Interviewer: The target is a bacteriocin immunity protein from Pediococcus: MGEFTMNEKYQQLSELIGKAFFEPEFKSDPKIQNTITTAATQLHNHEDYTKIAVELSLGITNLYLTQHKVATILKTIYDFVADDADATKLDLQTRRNLGILSGYVRSPLNSDKIW

The starting design is a 93-residue minibinder: SSWKRRLKREVLRDTRELIREIEEEEGVDFENMSEEEIRRYLRRLLKRPKWRKKMQELAGSVQIFLVIFGPKSKSVEKRFMKALLRALFEAAQ

Folding the sequences together gives this model.
């Protein structure tokens, strides 16, 4: 049951990433491009889902902190991966490479959501 | 998934359009140029803000296109795509 649920998460996240490719902001915003293309590459290569979720959460949070707004599809992606973005499940070297030592990135500005 | 097929069609279309636009405005013909010749040419174009912006806007889509569909082909489109990414990478050094 858990393996089937994880496969569904991969598939659903891939569909959301696909929708993000077709947003007007994707072509014009390099930070959005970087966040989305990184996630798409990781999904294509079947990288660890928790790592993908953590990196998406970090990338979308950084977009919000620097731009003070975030496209609706990015909010949807953030919410979709929020419960899985648990950096405590990543090894220490991965957390250091990502610049996170707290182990949790879901809501760095408040308890549950940043928008 | 259908978004990958849509991505493929749109990136190829956008790449062809940029190739045509450069060829018309600059008088170059990419069809018989090697990937390396295209790369060197694009590096010169990157010095011009108009072309730099257009190439940068296409880069993300091209990057994922090559990841998903592979870099192998002698088509002018894929030679241009690989040259574009390489030229942008070198310009960022």

Where do they meet?

Designer: The binder's first and third helices lie against a helical patch of the target that includes Ser14, Phe21, Phe22, Lys27, Ala40, Thr41 and His44. Every structure and every effect on binding here is computed, with nothing measured.

Interviewer: The binder's Ser61 grazes target Phe26. Does alanine in place of Ser61 tend to improve or spoil binding?

Designer: Neither, by the prediction, so the starting design remains the current lead. The variant's pose is too uncertain to interpret.

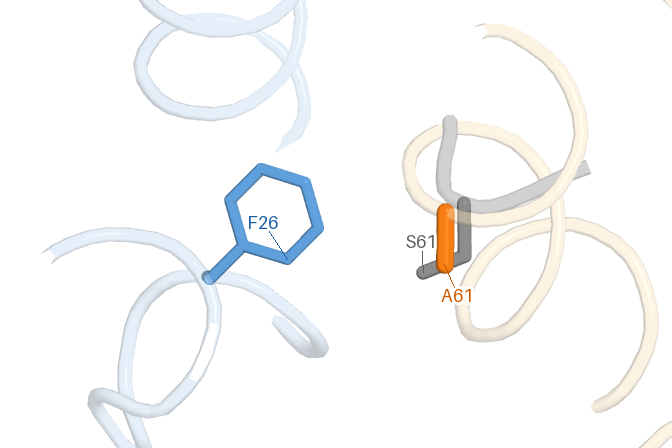
Alanine in place of Ser61 near target Phe26, with the old side chain gray, the new one orange and target residues blue. These views use one predicted model apiece and draw its polar contacts as dashes; the discussion ignores those that don't recur across predictions.

Interviewer: Should I expect phenylalanine in place of Trp51, with lysine in place of Gln63, to change binding?

Designer: Binder Trp51 has no lasting target contact, and Gln63 only brushes target Thr37. Expect a change for the better, and both replacements carry forward. Neither new residue holds a steady contact, so the interface doesn't explain the gain.

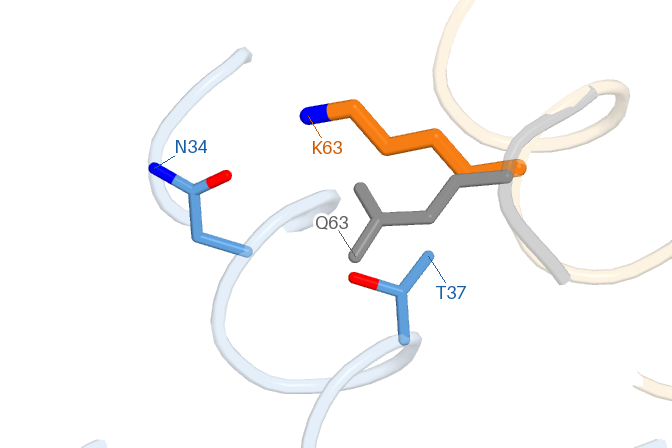
Lysine in place of Gln63, with target Asn34 and Thr37.

Interviewer: Is binding diminished with asparagine in place of Trp3 and threonine in place of Lys4?

Designer: Binder Trp3, in the first helix, hydrogen-bonds to target Ser14, including its backbone, and rests against Glu15, Gly18 and Phe21. Lys4 skims target His44. Predicted binding is greatly diminished, with no reliable pose. Losing the broad indole ring probably matters most, though the replacements come together.

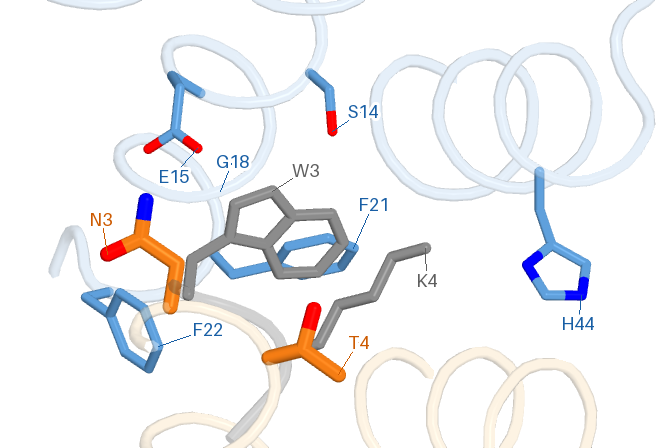
Asparagine in place of Trp3 and threonine in place of Lys4, overlaid on the earlier pose near target Ser14, Phe21 and His44.

Interviewer: Describe the variant with glutamate in place of Asp14 and glycine in place of Pro71.

Designer: Binder Asp14 pairs with target Lys27 in the starting design, but in the current lead neither it nor the loop residue Pro71 has a steady contact. The variant is predicted to bind more tightly and becomes the current lead. Glu14 forms a salt bridge with Lys27, perhaps helped by its longer reach. Gly71 stays off the target but could relax the loop, so I can't assign the credit.

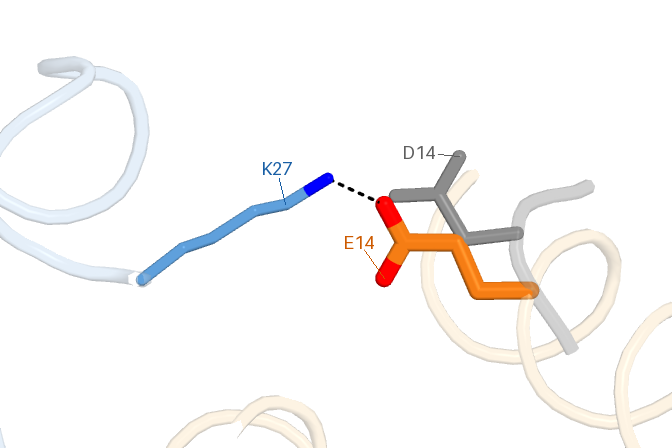
Glutamate in place of Asp14, with target Lys27.

Interviewer: Binder Ile64, in the third helix, sits against target Phe21 and Ala40. Is phenylalanine in place of Ile64 worth synthesizing for tighter binding?

Designer: No, on this lead it is predicted to bind far worse. The ring also reaches target Ile17, Phe26, Ile36 and Thr37, but binder Trp3 loses Phe21 and its bond to the Ser14 backbone, and binder Val67 leaves His44. The added bulk seems to shift the neighboring contacts.

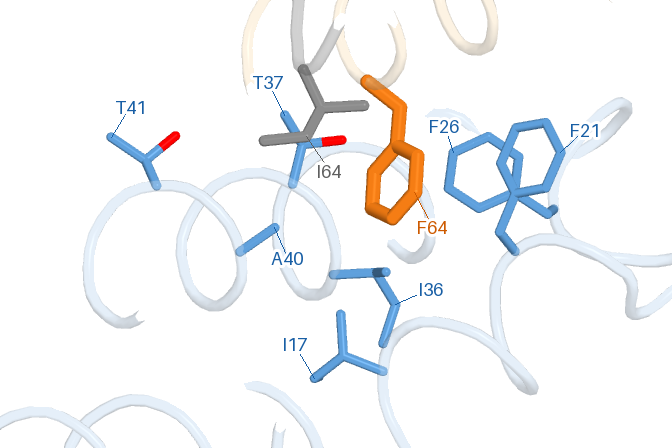
Phenylalanine in place of Ile64, among target Ile17, Phe21, Phe26, Ile36, Thr37 and Ala40.

Interviewer: Does tyrosine in place of Trp3, with tyrosine in place of Val67, help or hurt?

Designer: Binder Trp3 spans the patch from target Ser14 to Phe21, while Val67 lies against target Thr41 and His44. The pair hurts predicted binding badly and leaves no dependable pose. Tyrosine may not reproduce the indole's shape and hydrogen bonding, or it may crowd position 67.

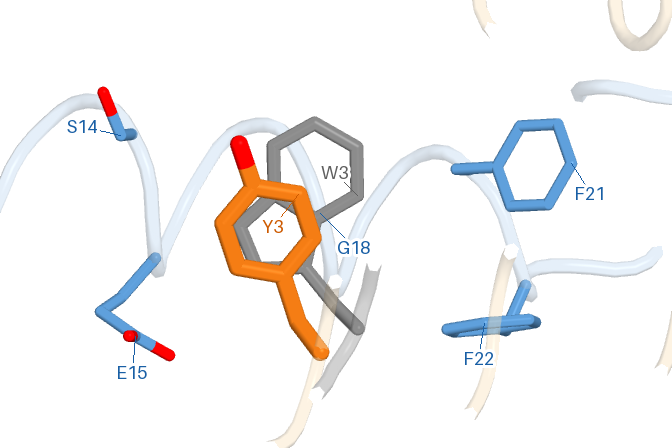
Tyrosine in place of Trp3, with target Ser14, Glu15, Gly18, Phe21 and Phe22.

Interviewer: Would glutamate in place of Arg5 and aspartate in place of Glu14 leave binding intact?

Designer: Binder Arg5 has no regular target partner, and Glu14 pairs with target Lys27. Binding is expected to stay intact, and the current lead stands. Glu5 stays clear and Asp14 keeps the salt bridge, suggesting that either acid can serve.

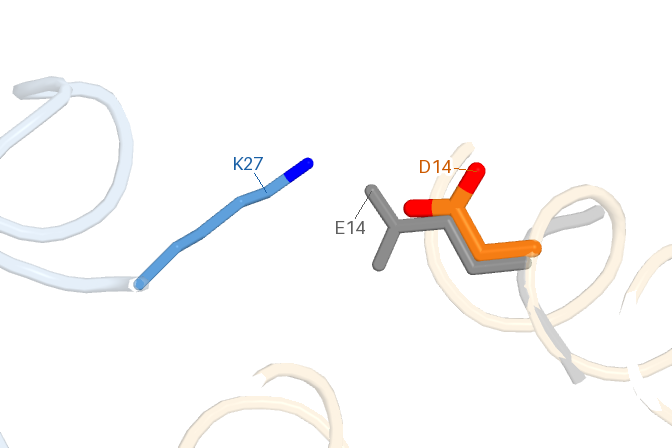
Aspartate in place of Glu14, with target Lys27.

Interviewer: Binder Arg6 leans on target Phe22, and Ser61 grazes Phe26. Do aspartate in place of Arg6 and glycine in place of Ser61 diminish binding?

Designer: Yes, the prediction is weaker. Asp6 still meets Phe22, Gly61 skims Phe21 and Phe26, and the backbone of binder Gly60 gains a hydrogen bond to target Gln33. However, binder Trp3 and Ile64 both lose Phe21. Aspartate may suit an aromatic face less well than arginine does, or glycine may loosen the helix.

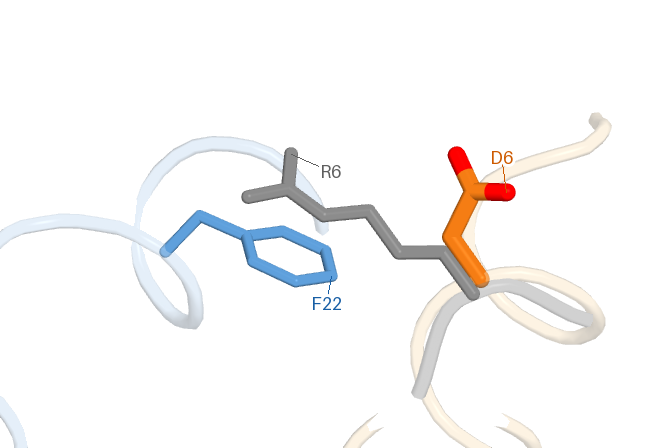
Aspartate in place of Arg6, with target Phe22.

Interviewer: How does arginine in place of Val67 compare with the current lead?

Designer: Binder Val67 nestles against target Thr41 and His44. The variant is predicted to bind much more weakly, without a trustworthy pose. A long, charged side chain may fit poorly in this version of the interface.

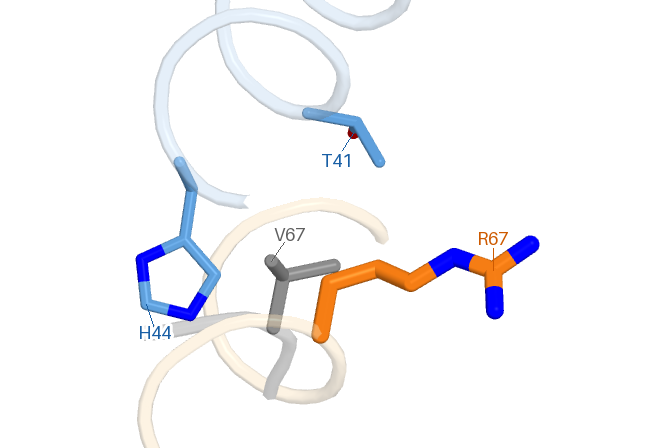
Arginine in place of Val67, with target Thr41 and His44.

Interviewer: Binder Lys63 just reaches target Thr37. Is glutamine in place of Lys63 worth making?

Designer: No, its predicted binding is worse. Glutamine touches Thr37 just as lightly, so the contacts give no reason. This reversal does suggest that lysine contributed to the earlier gain alongside Phe51.

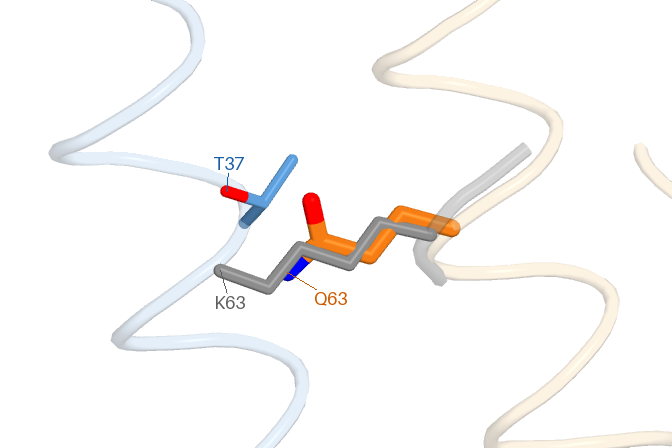
Glutamine in place of Lys63, with target Thr37.

Interviewer: Does glutamine in place of Leu84 improve or spoil binding?

Designer: Leu84 is in the binder's fourth helix, with no steady target contact. The replacement improves predicted binding and joins the current lead. Gln84 also stays off the target, while the binder's Gly60 backbone gains a hydrogen bond to target Gln33. The effect is presumably indirect, and that bond alone may not explain it, since it also appears in the Asp6 and Gly61 variant.

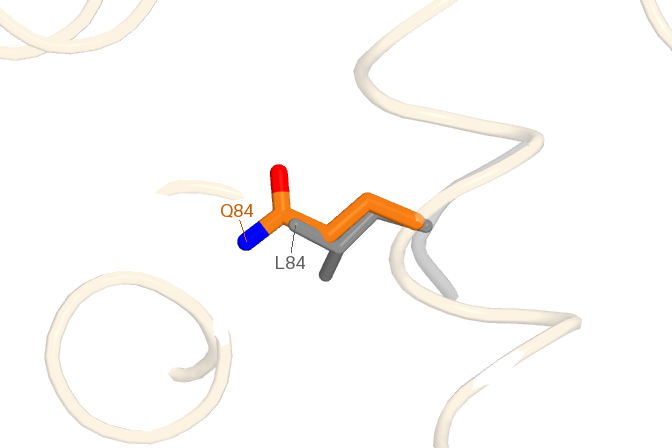
Glutamine in place of Leu84, with no target residue close enough to draw.

Interviewer: Should I expect a change from phenylalanine in place of Ile64 together with arginine in place of Val67?

Designer: Binder Ile64 now touches target Phe21, Thr37 and Ala40. Val67 lies against Thr41 and His44, with a backbone hydrogen bond to the latter. The predicted change is for the better, making this the current lead. Phe64 sits against Phe21 and Ala40, and Arg67 both touches and hydrogen-bonds to Thr41. Binder Lys4 gains a hydrogen bond to target His44, while the Gly60 backbone bonds to target Thr37 and Lys63 settles against it.

Each replacement fares far worse alone on an earlier lead. They may accommodate each other, or Gln84, absent then, may change what fits.

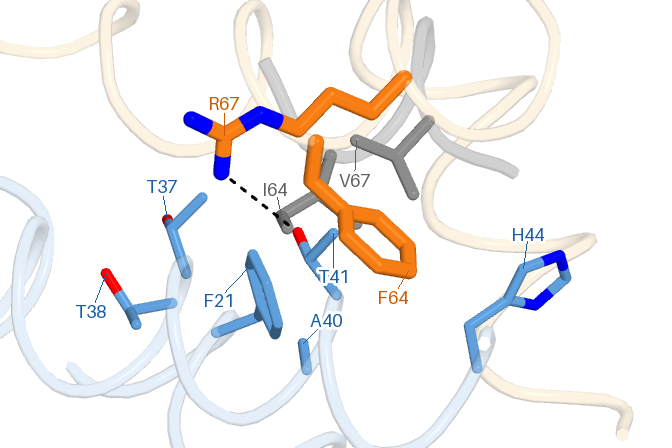
Phenylalanine in place of Ile64 and arginine in place of Val67, with target Phe21, Thr37, Ala40, Thr41 and His44.

Interviewer: Is binding reduced by leucine in place of Trp3 and valine in place of Leu7?

Designer: Binder Trp3 holds its usual patch around target Ser14 and Gly18, and Leu7 covers target Phe21 and Phe22. Predicted binding is sharply reduced, and no clear pose emerges. Both side chains shrink, probably leaving gaps, and leucine lacks the indole's hydrogen-bond donor.

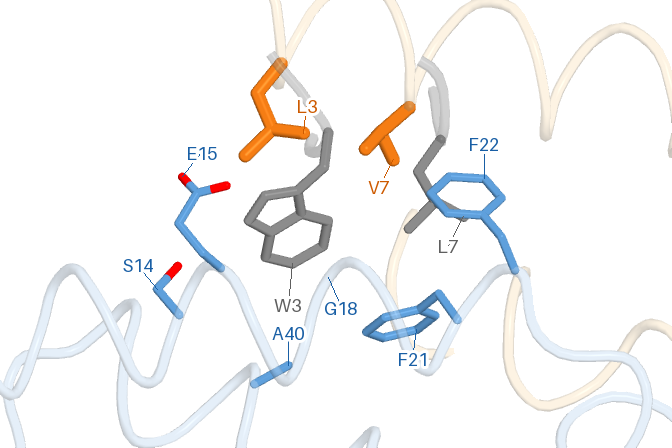
Leucine in place of Trp3 and valine in place of Leu7, overlaid on the earlier pose near target Ser14, Gly18, Phe21 and Phe22.

Interviewer: Binder Glu26, in the first helix, makes no sustained target contact. How does leucine in place of Glu26 compare?

Designer: It is predicted to bind far more weakly. Leu26 stays away from the target too, yet binder Trp3 loses a hydrogen bond to target Ser14. The helix may shift, but the contacts hardly explain so large a drop.

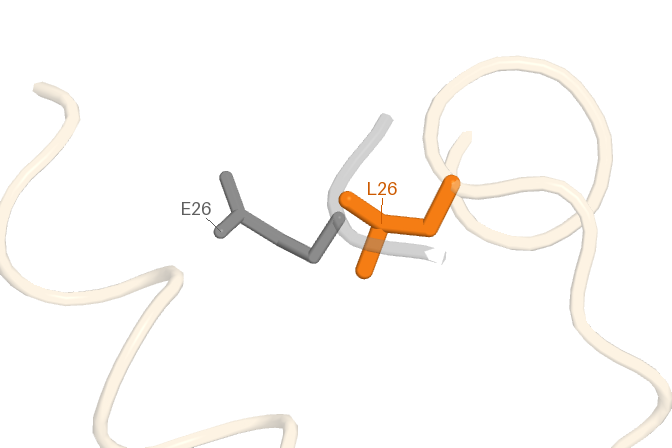
Leucine in place of Glu26, with no target residue close enough to draw.

Interviewer: Is aspartate in place of Glu14, with glutamate in place of Arg67, worth synthesizing?

Designer: Binder Glu14 pairs with target Lys27, and Arg67 hydrogen-bonds to target Thr41. Probably not, as predicted binding looks unchanged, so the current lead stays. Asp14 loses the salt bridge, and Glu67 touches Thr41 without the hydrogen bond. Neither bond seems essential here, nor does a positive charge at 67.

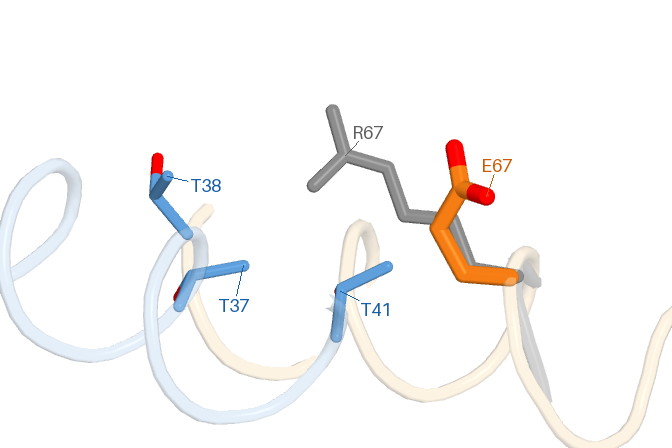
Glutamate in place of Arg67, with target Thr37, Thr38 and Thr41.

Interviewer: Does glutamine in place of Trp3, with glutamate in place of Arg67, help or harm binding?

Designer: Binder Trp3 bonds to target Ser14 and covers Glu15, Gly18 and Phe21, while Arg67 engages target Thr41. The predicted harm is severe, with the pose unresolved. Since Glu67 is tolerated in the previous variant, losing tryptophan is the likelier cause. Glutamine can donate hydrogen bonds but offers no large, flat surface.

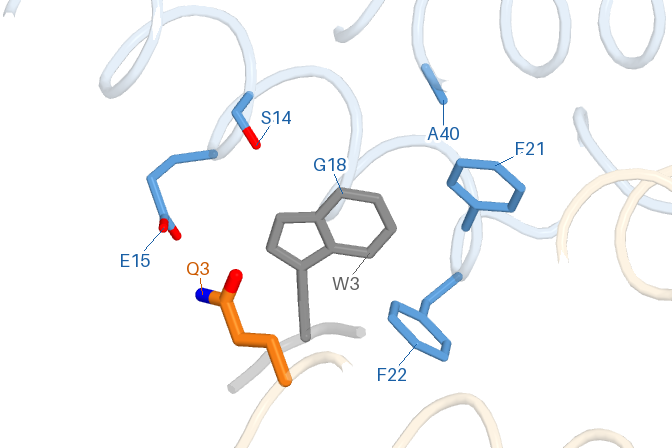
Glutamine in place of Trp3, overlaid on the earlier pose near target Ser14, Glu15, Gly18 and Phe21.

Interviewer: Would lysine in place of Phe64 and proline in place of Ile68 change binding?

Designer: Binder Phe64 rests on target Phe21 and Ala40, and Ile68 on His44. Expect a large change for the worse, with no credible pose. Lysine brings charge to a nonpolar patch and proline tends to break helices, so either could be responsible.

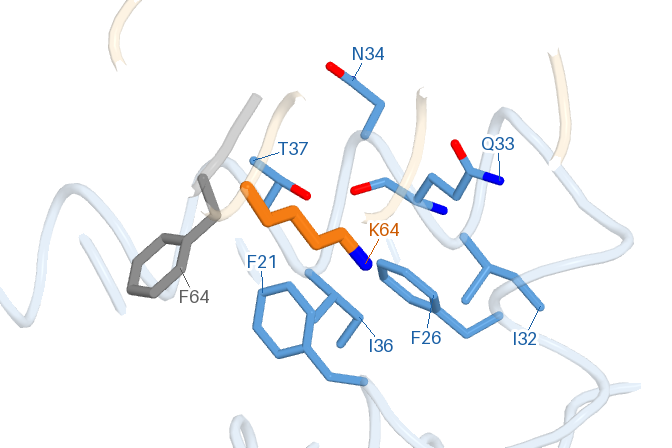
Lysine in place of Phe64, overlaid on the earlier pose near target Phe21, Phe26, Ile36 and Thr37.

Interviewer: Which design comes out best overall?

Designer: The one carrying Glu14, Phe51, Lys63, Phe64, Arg67, Gly71 and Gln84. It has a confidently modelled interface and is predicted to bind far better than the start: SSWKRRLKREVLRETRELIREIEEEEGVDFENMSEEEIRRYLRRLLKRPKFRKKMQELAGSVKFFLRIFGGKSKSVEKRFMKAQLRALFEAAQ

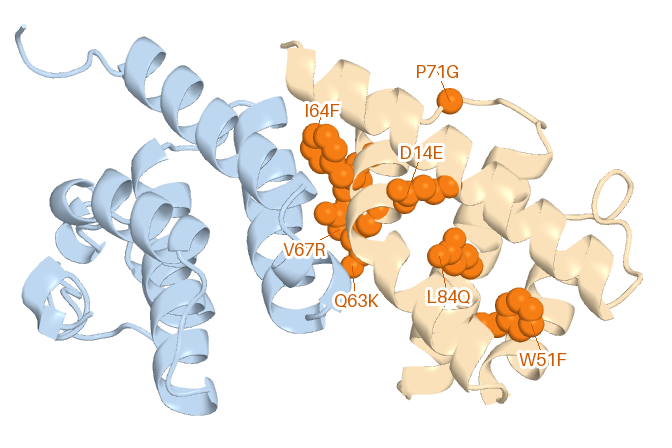
The final complex, with the target pale blue, the binder pale orange and side chains that differ from the start as orange spheres.

Interviewer: What does this target want from a binder?

Designer: The predictions favor tryptophan at binder position 3, bonding to target Ser14 and lying over Gly18 and Phe21. Every variant lacking it fares far worse, though each carries another replacement too. They also favor covering target Phe21, Phe22 and Ala40 with binder Arg6, Leu7 and a hydrophobic residue at 64, and keeping Ile68 against target His44.

Around that core, lysine is preferred to glutamine at binder position 63, beside target Thr37, and either acid can serve at 14, near target Lys27. Phe64 with Arg67 is favored as a pair in the Gln84 background, where position 67 also appears to accept glutamate.

The predictions argue against smaller side chains at 3 and 7, against charge at 64 combined with proline at 68, and against assuming that residues off the interface, such as binder Glu26, can be replaced freely.